The target is a Bacillota ribonuclease P protein component: MEECILERLASKEDFRRVYAGGNLKYGRYVVVTALPVDEEIVRVGFSVGRKVGNAVTRNRIKRRMREIVRGVSPELAPGYHIVIGAKRSSAAASFADLRADLLKAMQGLRCLPRMMNGGENA

The starting nanobody, numbered sequentially along its chain: EVQLVESGGGLVQPGGSLRLSCTASGMISSINYMGWYRQAPGNQRELAATINSVGNTIYADSVKGRFTISRDKNTVYLQMNSLKPEDTAVYYCHLLDFGDGLDWDDYWGQGTQVTVSS

Here is the predicted structure of the unmutated complex.
């Protein structure tokens, strides 16, 4: 099954470019850096370092963040390379709190528009 | 271990100027941001200005045109001009070290009081 909206941002050089040129937002649990690019797709990478916990914890947090982004992928603005970094505090966050924090940061960077479930348009 | 040494700050009249400096020592990755966050009494700590290792700058809207951040290797300077009473805060040097993308961390200075007395 193809990933309809998201491409992976995986290379160290691509992460470096996002960090060097992107805008950033600090959340309670995450740091999101977004670089506008001249492409039609969105690329997302995840950075979950050793400070967050052991390998089990890091994999759990990365999986949660990936799931959250997949859940809003149809609504992501095209033309961004995004790196999502987990803060140490993310290890203790509930899924709902992590989701709210991540989405708020992405909205602040304009790579995700405001919530549309209330029939918002134009 | 990374250490941040801050200097500058003090008491100044409205319209005056101050220059803050901060030097980071220790092992620091090639891509990082250094700058200042500020915290007034009763408020949350907020970004004032930051600059990354390749020269990109980010300013809060409240300081654009009045503050200038600059950098020489691991020392960062904040020139603060046209100071207003609203700029009164503790200014914390901040290092965001991205590492090689996987093991980022951040570090904070002890803070420097800036007081703009009307």
């Amino acid at each position: 099954m193809e990933e309809c909206i998201l491409e992976r941002l995986a290379s160290k050089e691509d992460f470096r470019r996002v960090y060097a040129g992107g805008n950033l937002k600090y959340g309670r649990y995450v740091v999101v850096t977004a670089l506008p690019v001249d492409e039609e797709i969105v690329r997302v990478g995840f950075s979950v370092g050793r400070k967050v916990g052991n390998a089990v914890t890091r994999n759990r947090i990365k999986r949660r963040m990936r799931e959250i982004v997949r859940g809003v992928s149809p609504e992501l603005a095209p033309g961004y390379h995004i790196v999502i970094g987990a803060k140490r505090s993310s290890a203790a966050a509930s899924f709902a709190d992590l989701r709210a924090d991540l989405l708020k940061a992405m909205q602040g960077l304009r790579c995700l528009p405001r919530m549309m479930n209330g029939g918002e348009n134009a | 271990e990374v250490q941040l040494v801050e200097s500058g700050g003090g008491l100044v009249q409205p319209g005056g100027s101050l220059r803050l400096s901060c030097t980071a020592s220790g092992m620091i990755s090639s891509i990082n941001y250094m700058g200042w966050y500020r915290q007034a009494p009763g408020n949350q700590r907020e970004l004032a200005a930051t600059i990354n290792s390749v020269g990109n700058t980010i300013y809060a809207d409240s300081v654009k045109g009045r503050f200038t951040i600059s950098r020489d290797k691991n020392t960062v300077y904040l020139q603060m001009n046209s100071l207003k009473p609203e700029d009164t805060a503790v200014y914390y040097c901040h290092l965001l070290d991205f590492g090689d993308g996987l093991d980022w961390d951040d570090y904070w200075g002890q803070g420097t009081q800036v007081t703009v007395s009307s």

All the structures and effects described here are computational predictions of the binding interface, not measurements.

Round 1 makes the substitutions I31V in CDR1 and G101R in CDR3. The starting nanobody has no reliable placement on the target, so neither old residue has a known partner. Predicted affinity stays about the same. The variant is equally unsettled, and the starting sequence remains the baseline.

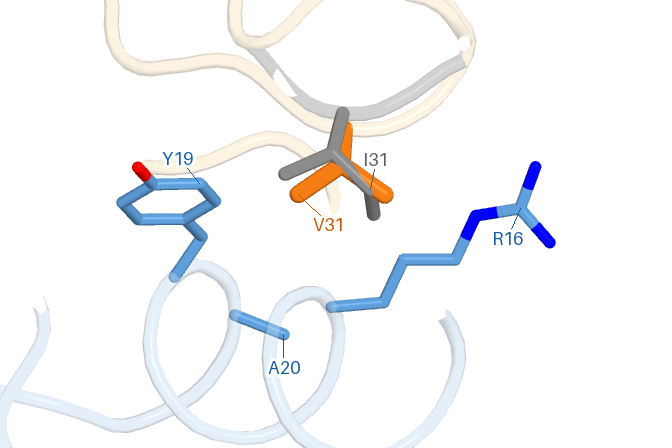
I31V near target R16, Y19 and A20, with the old side chain gray, the new one orange and the target's residues blue. Here and below, any dashes link polar atoms that lie close in one sampled model; the description keeps to bonds found in a majority of the models.

Round 2 tries N52S and I58Q in CDR2, again with no established contacts to lose. Computed binding is essentially unchanged. The model still cannot settle on a binding mode, so this says little about either position, and the pair is dropped.

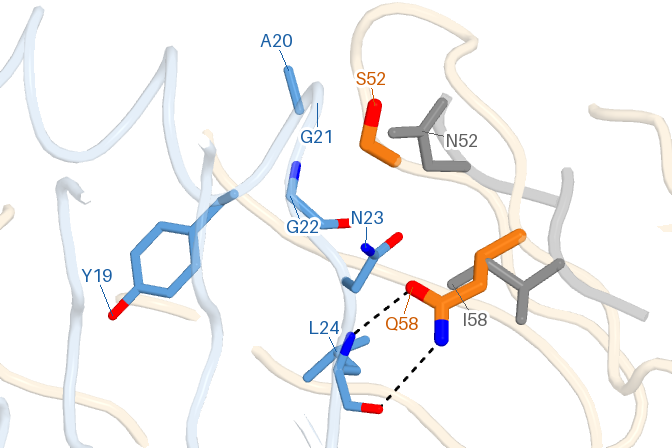
N52S and I58Q beside the target stretch from Y19 to L24.

Round 3 returns to CDR3 with G101A, replacing a glycine that has no assignable contacts. This variant is predicted to bind more tightly and becomes the baseline. The nanobody now has a defined pose, in which A101 rests against target K12 and F15 and its backbone hydrogen-bonds to target Y19. The methyl group probably adds a little nonpolar contact with this helix while restricting a flexible loop. Arginine, tried here alongside I31V, brought no such gain.

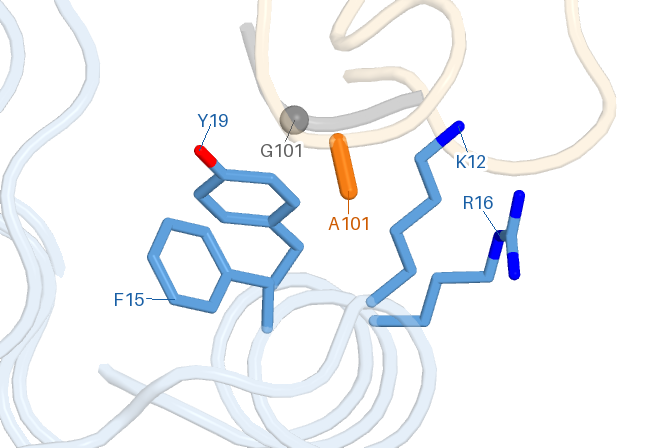
G101A with target K12, F15, R16 and Y19.

Round 4 is D100G, at the neighboring CDR3 aspartate that forms a salt bridge with target K12. The substitution is expected to reduce affinity. The pose becomes uncertain, plausibly because glycine both removes the charge pair and loosens the loop. D100 stays.

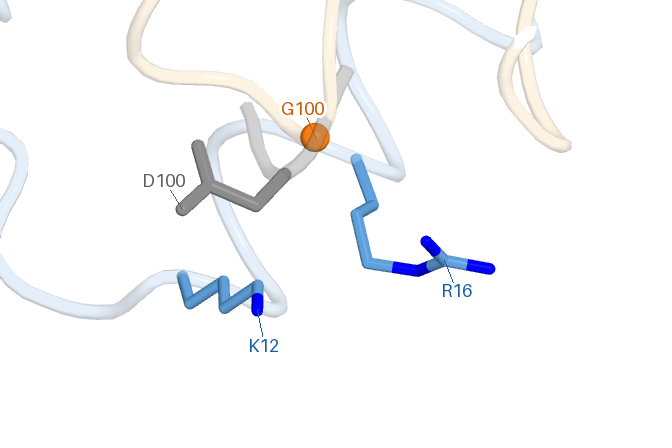
D100G near target K12 and R16.

In round 5, N56R replaces a CDR2 asparagine that hydrogen-bonds to the backbone of target G22. Computed binding goes down. No dependable pose remains, which suggests that in this baseline arginine cannot make up for the short polar contact. The substitution is set aside.

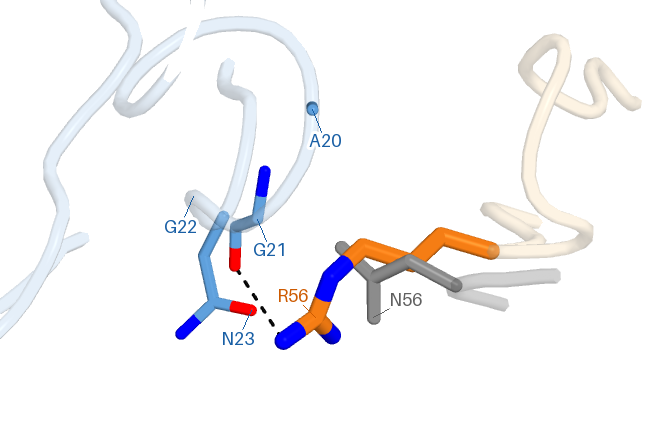
N56R beside target A20, G21, G22 and N23.

Round 6 puts two methionines into CDR2, V54M and I58M. The valine sits against target A20, and the isoleucine against target N23 and L24. By the model, the variant is less likely to bind, and it is discarded. Its placement is unclear. Longer, more flexible side chains may fit this surface poorly, though either substitution could be responsible.

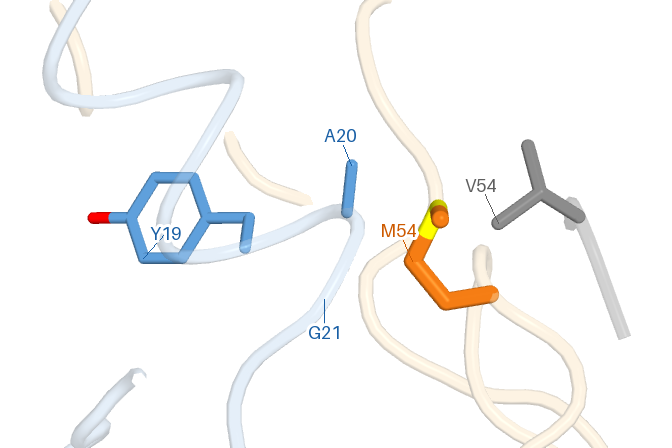
V54M with target Y19, A20 and G21.

Round 7 combines Y33F in CDR1 with W104F in CDR3. Y33 hydrogen-bonds to the backbone of target G22 and touches L24, while W104 lies across target V31, K51, G85, A86 and K87. The pair is expected to enhance affinity, and both are carried forward. F33 only grazes target Y19 and G22, and F104 keeps all the tryptophan's partners except K51. Elsewhere, binder L96 gains contact with target L24, and binder D103 loses a hydrogen bond to the backbone of target R50. Smaller rings may let the surfaces settle together better, but the contacts alone do not explain the gain.

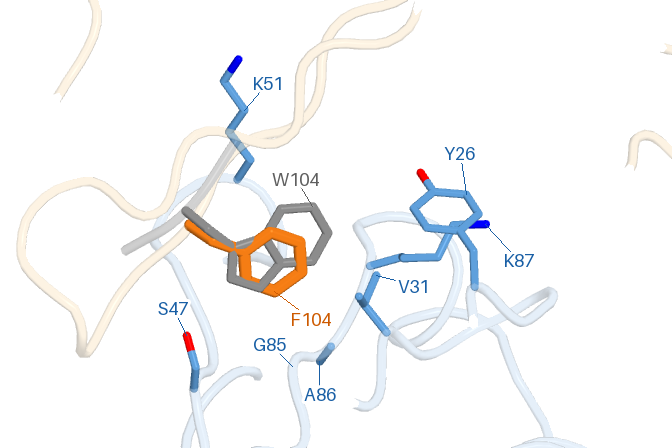
W104F among target V31, S47, K51, G85, A86 and K87.

Round 8 restores the tryptophan with F104W and adds D106E. F104 covers target V31 and G85 to K87, and D106 hydrogen-bonds to target Y26. This design is predicted to bind more weakly, so the baseline stands. Locally it looks richer: W104 adds hydrogen bonds to target S47 and, through its backbone, K51, while E106 keeps the bond to Y26 and also leans on it. Binder A101 picks up target Y19 too. In CDR2, however, N52 loses its bond to the target Y19 backbone and V54 leaves target A20. A bulkier CDR3 may gain its contacts by pulling CDR2 out of position.

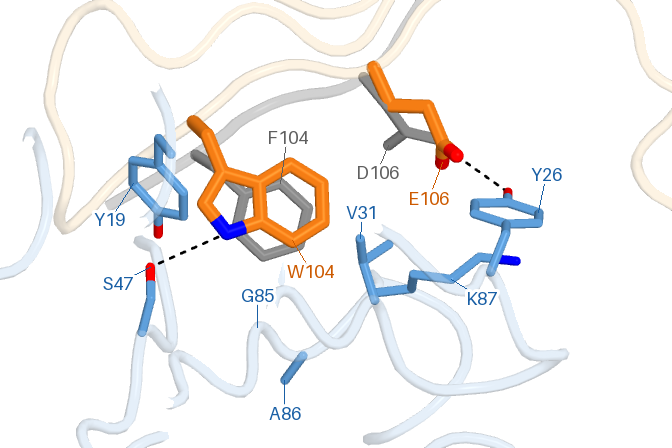
F104W and D106E with target Y26, V31, S47 and G85 to K87.

Round 9 pairs F104W with D100S, altering both the ring on the target's V31 patch and the salt bridge to target K12. Computed binding falls sharply, and neither is kept. The model no longer places the nanobody with any certainty. Losing the charge pair may compound a less suitable ring, although the two effects cannot be separated.

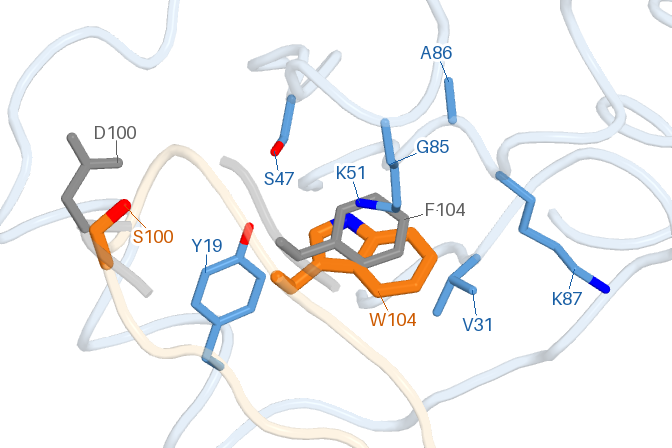
F104W and D100S, with target residues including V31, S47, K51 and G85 to K87.

Round 10 makes two conservative CDR2 substitutions, V54T and I58V, at the residues touching target A20 and target N23 and L24, respectively. The variant is predicted to bind much more weakly and is dropped. It has no well-defined pose. Threonine brings a hydroxyl to a nonpolar contact and valine shortens the reach of position 58, and either might unseat the loop.

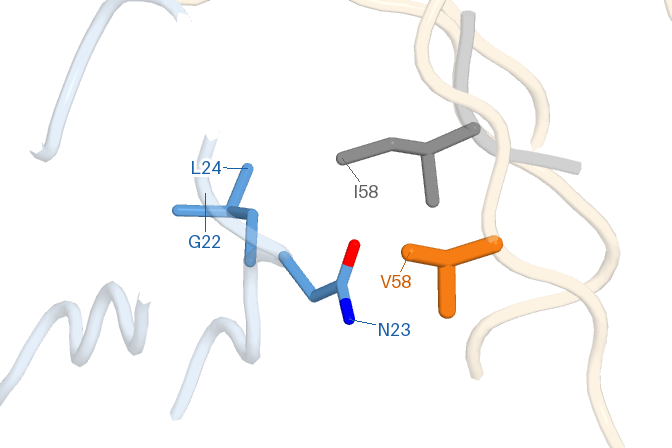
I58V next to target G22, N23 and L24.

Round 11 brings together N56R, L96F and F98S. N56 now only brushes target A20 to G22, while in CDR3, L96 touches target L24 and F98 touches target Y19. The combination is expected to enhance affinity greatly, and all three enter the baseline. R56 hydrogen-bonds to target N23, F96 spans target Y19, L24 and V31, and S98 still contacts Y19, although binder I58 loses target L24. One reading is that the ring at 96 fills a hydrophobic patch while the smaller serine makes room. N56R alone lowered predicted affinity in round 5, when the asparagine still had its hydrogen bond, so arginine's value may depend on its surroundings, or the other two substitutions may carry it.

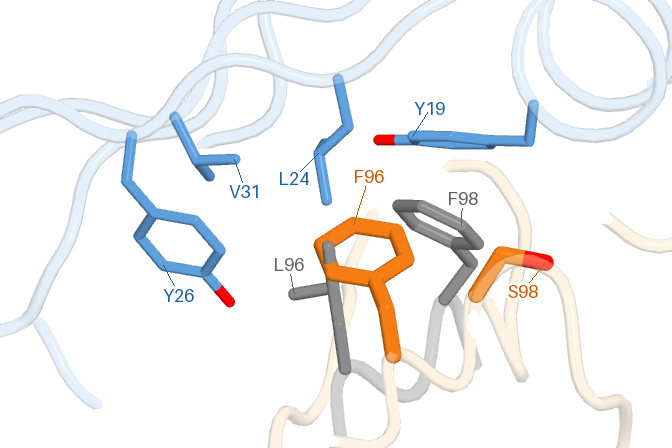
L96F and F98S with target Y19, L24, Y26 and V31.

Round 12 tests S30G in CDR1 and I58E in CDR2. S30 has no consistent contact with the target, and I58 just skims target N23. Computed binding rises substantially, making this the new baseline. E58 sits against N23, while G30 still has no steady partner. Glutamate may suit this polar spot better than an underused hydrophobic group, and glycine may help CDR1 adjust, but so small a change in contacts leaves the size of the gain unexplained.

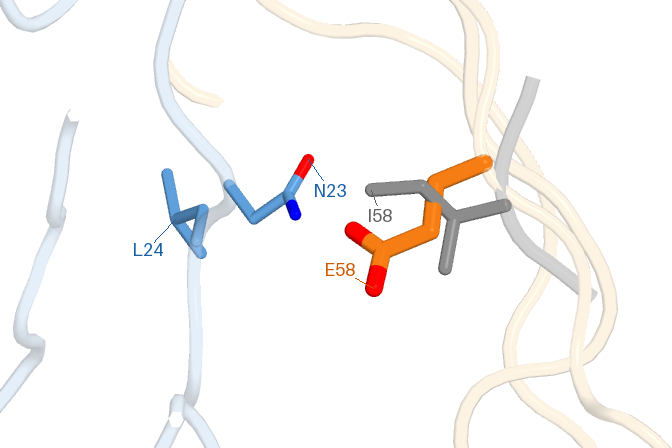
I58E beside target N23 and L24.

Round 13 tries N52L and F96N. N52 hydrogen-bonds to the backbone of target Y19 and A20, and F96 covers target Y19, L24 and V31. The model finds this variant far less likely to bind, and it is not kept. No convincing pose emerges. Both substitutions plausibly mismatch their sites, since leucine's side chain cannot hydrogen-bond and asparagine is small and polar for a hydrophobic patch.

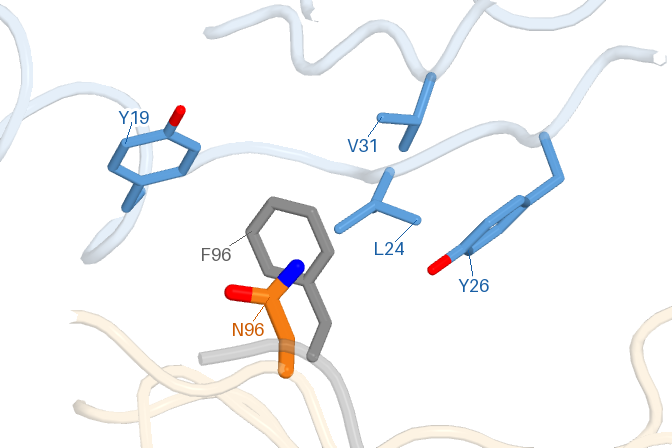
F96N with target Y19, L24, Y26 and V31, the variant overlaid on the earlier design's pose.

Round 14 replaces the same backbone-binding asparagine with N52F and adds E58L, at the glutamate next to target N23. Predicted affinity drops steeply, so the baseline is unchanged. The nanobody adopts a different pose, with F52 against target E75 to P78 and P113, and L58 against E75. These contacts probably reflect a poorer alternative once CDR2 loses polar groups suited to the original site.

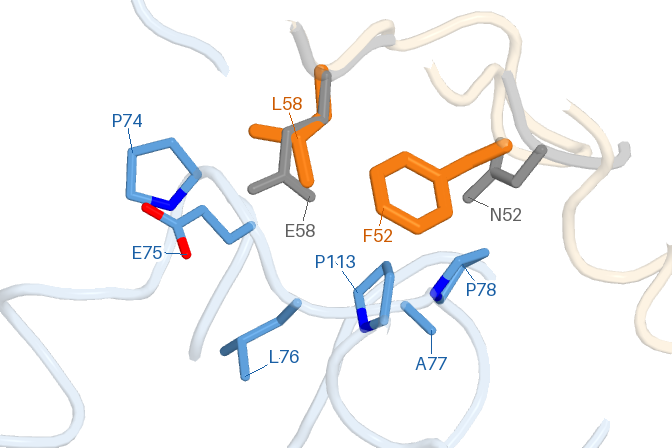
N52F and E58L near target P74 to P78 and P113, the earlier binder overlaid on the variant's pose.

In round 15, N52Y accompanies F104L, changing the hydrogen bonds to the target Y19 and A20 backbone and the ring over target V31 and G85 to K87. The pair is expected to reduce affinity severely and is discarded. The binding mode is unresolved. Tyrosine is probably too long to reproduce asparagine's geometry, and leucine lacks a flat face, but neither is tested alone.

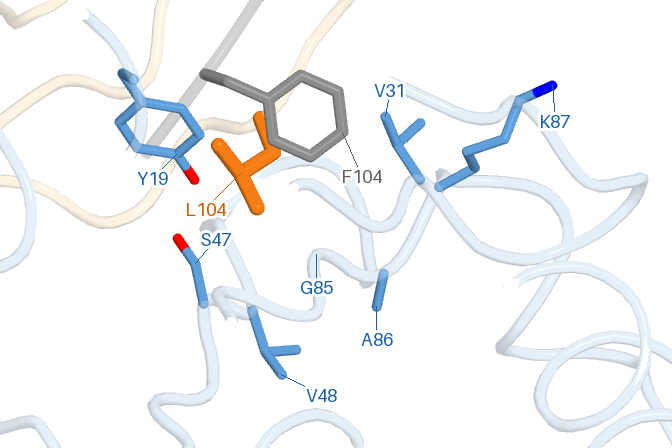
F104L with target Y19, V31, S47, V48 and G85 to A86 and K87.

Round 16 makes F104Y and D106S. F104 occupies the target's V31 patch, and D106 both touches and hydrogen-bonds to target Y26. Computed binding goes down a long way, and both old residues stay. The model cannot position this variant reliably. The added hydroxyl may be hard to accommodate at 104, or serine may be too short to engage Y26.

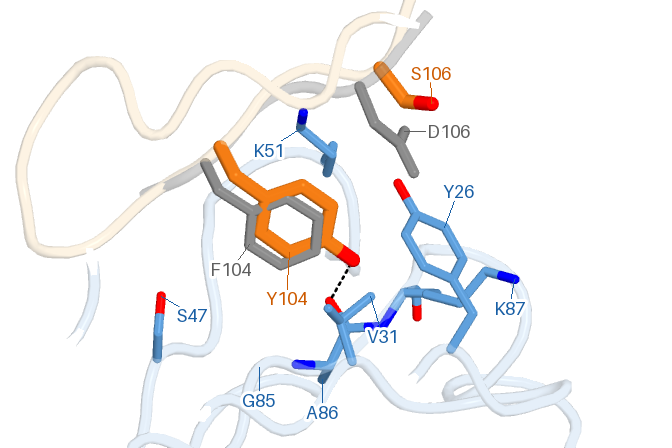
F104Y and D106S with target Y26, V31, S47, K51 and G85 to K87.

Round 17 is a single substitution, I31M, at the CDR1 residue lying against target R16, Y19 and A20. The variant is predicted to bind far more weakly, so isoleucine is retained. M31 touches the same residues, and the only contact lost is between binder A101 and target K12. That hardly accounts for so large an effect, though the stiffer, branched isoleucine may fit the helix more snugly.

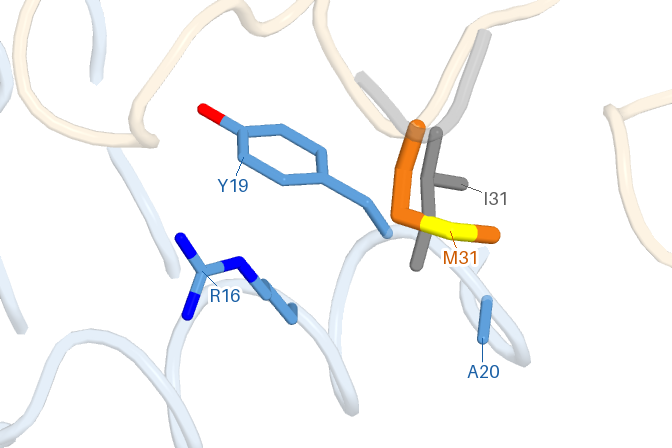
I31M against target R16, Y19 and A20.

Round 18 combines F96V and D100G. F96 bridges target Y19, L24 and V31, whereas D100 by now has only marginal contact with target K12 and R16. By the model, binding is much less likely, and the pair is dropped. The pose is no longer well defined. Valine probably underfills the patch, and glycine may loosen CDR3, as suspected in round 4.

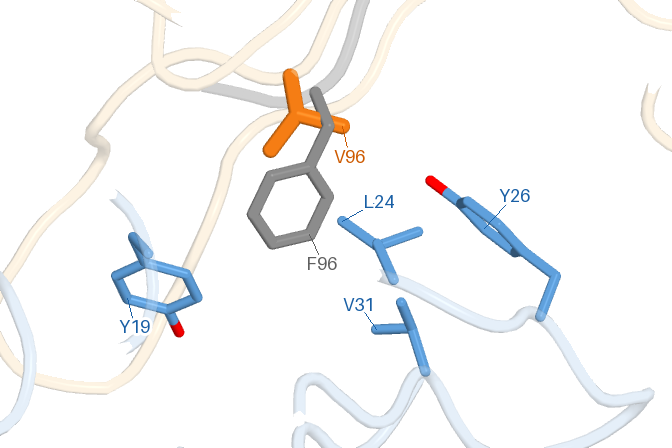
F96V with target Y19, L24, Y26 and V31, the variant overlaid on the earlier design's pose.

Round 19 tries D100V and L102I in CDR3. D100 lightly touches target K12 and R16, while L102 rests on target K12 and F15 and hydrogen-bonds through its backbone to target S47. The substitutions are expected to reduce affinity and are not adopted. V100 makes no lasting contact. I102 keeps the S47 bond, presses against that serine and adds a backbone hydrogen bond to target G49, but leaves K12 and F15. The helix contact may be worth more than the new bond, or the missing negative charge may be the cost.

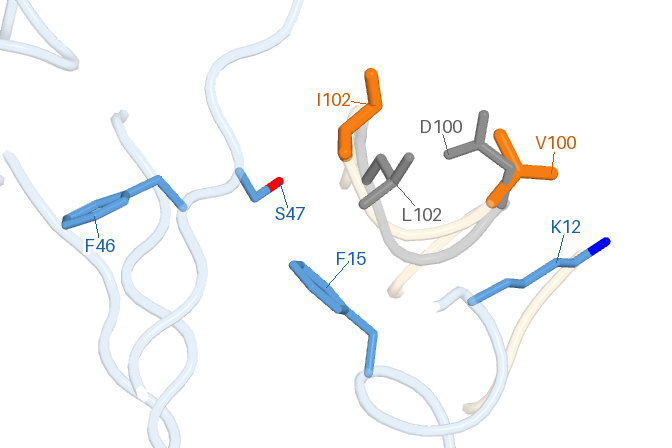
D100V and L102I with target K12, F15, F46 and S47.

The best design is the round 12 baseline, which carries S30G, Y33F, N56R, I58E, L96F, F98S, G101A and W104F. It has a confidently modelled interface and is predicted to bind much more tightly than the starting nanobody.

Its sequence is: EVQLVESGGGLVQPGGSLRLSCTASGMISGINFMGWYRQAPGNQRELAATINSVGRTEYADSVKGRFTISRDKNTVYLQMNSLKPEDTAVYYCHLFDSGDALDFDDYWGQGTQVTVSS

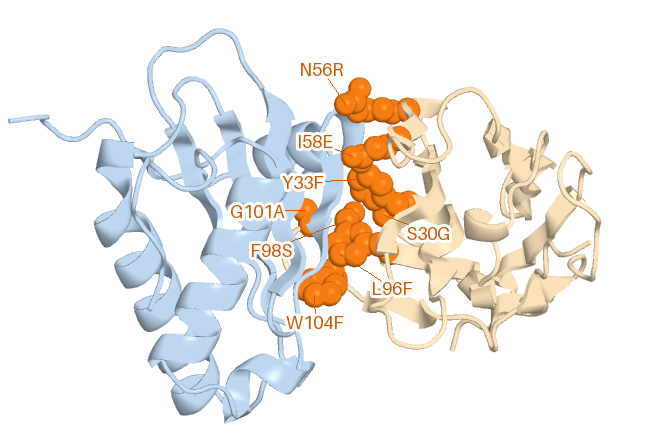
The whole final complex, with the target pale blue, the binder pale orange and side chains that differ from the start as orange spheres.

For this target, the predictions favor a closely fitted nonpolar center. Binder F33 and F96 cover target Y19 and L24, with F96 reaching V31 and the small S98 alongside, while F104 lies over target V31 and G85 to K87. The target helix from K12 to A20 takes compact aliphatic side chains, namely binder I31, V54, A101 and L102. The evidence is cleanest for alanine over glycine at 101 and isoleucine over methionine at 31, since most other substitutions come in groups.

Around that center, the predictions favor polar groups of the right length. Binder N52 hydrogen-bonds to the target backbone at Y19 and A20, R56 engages target G21 and N23, and E58 sits against N23. Target Y26 is held by hydrogen bonds from binder H94 and D106 and by framework residues Y37 and W108. The target's basic residues suit aspartates: binder D103 pairs with R50, D105 pairs with K51, and D100 is worth keeping near K12 even though its direct contact fades.

The changes to avoid, going by these predictions, are bulky or hydrophobic residues at binder position 52, small ones at 96, loss of the aspartate at 100, and replacement of V54, F104 or D106. An added hydrogen bond also deserves caution when it comes at the expense of packing elsewhere on the interface.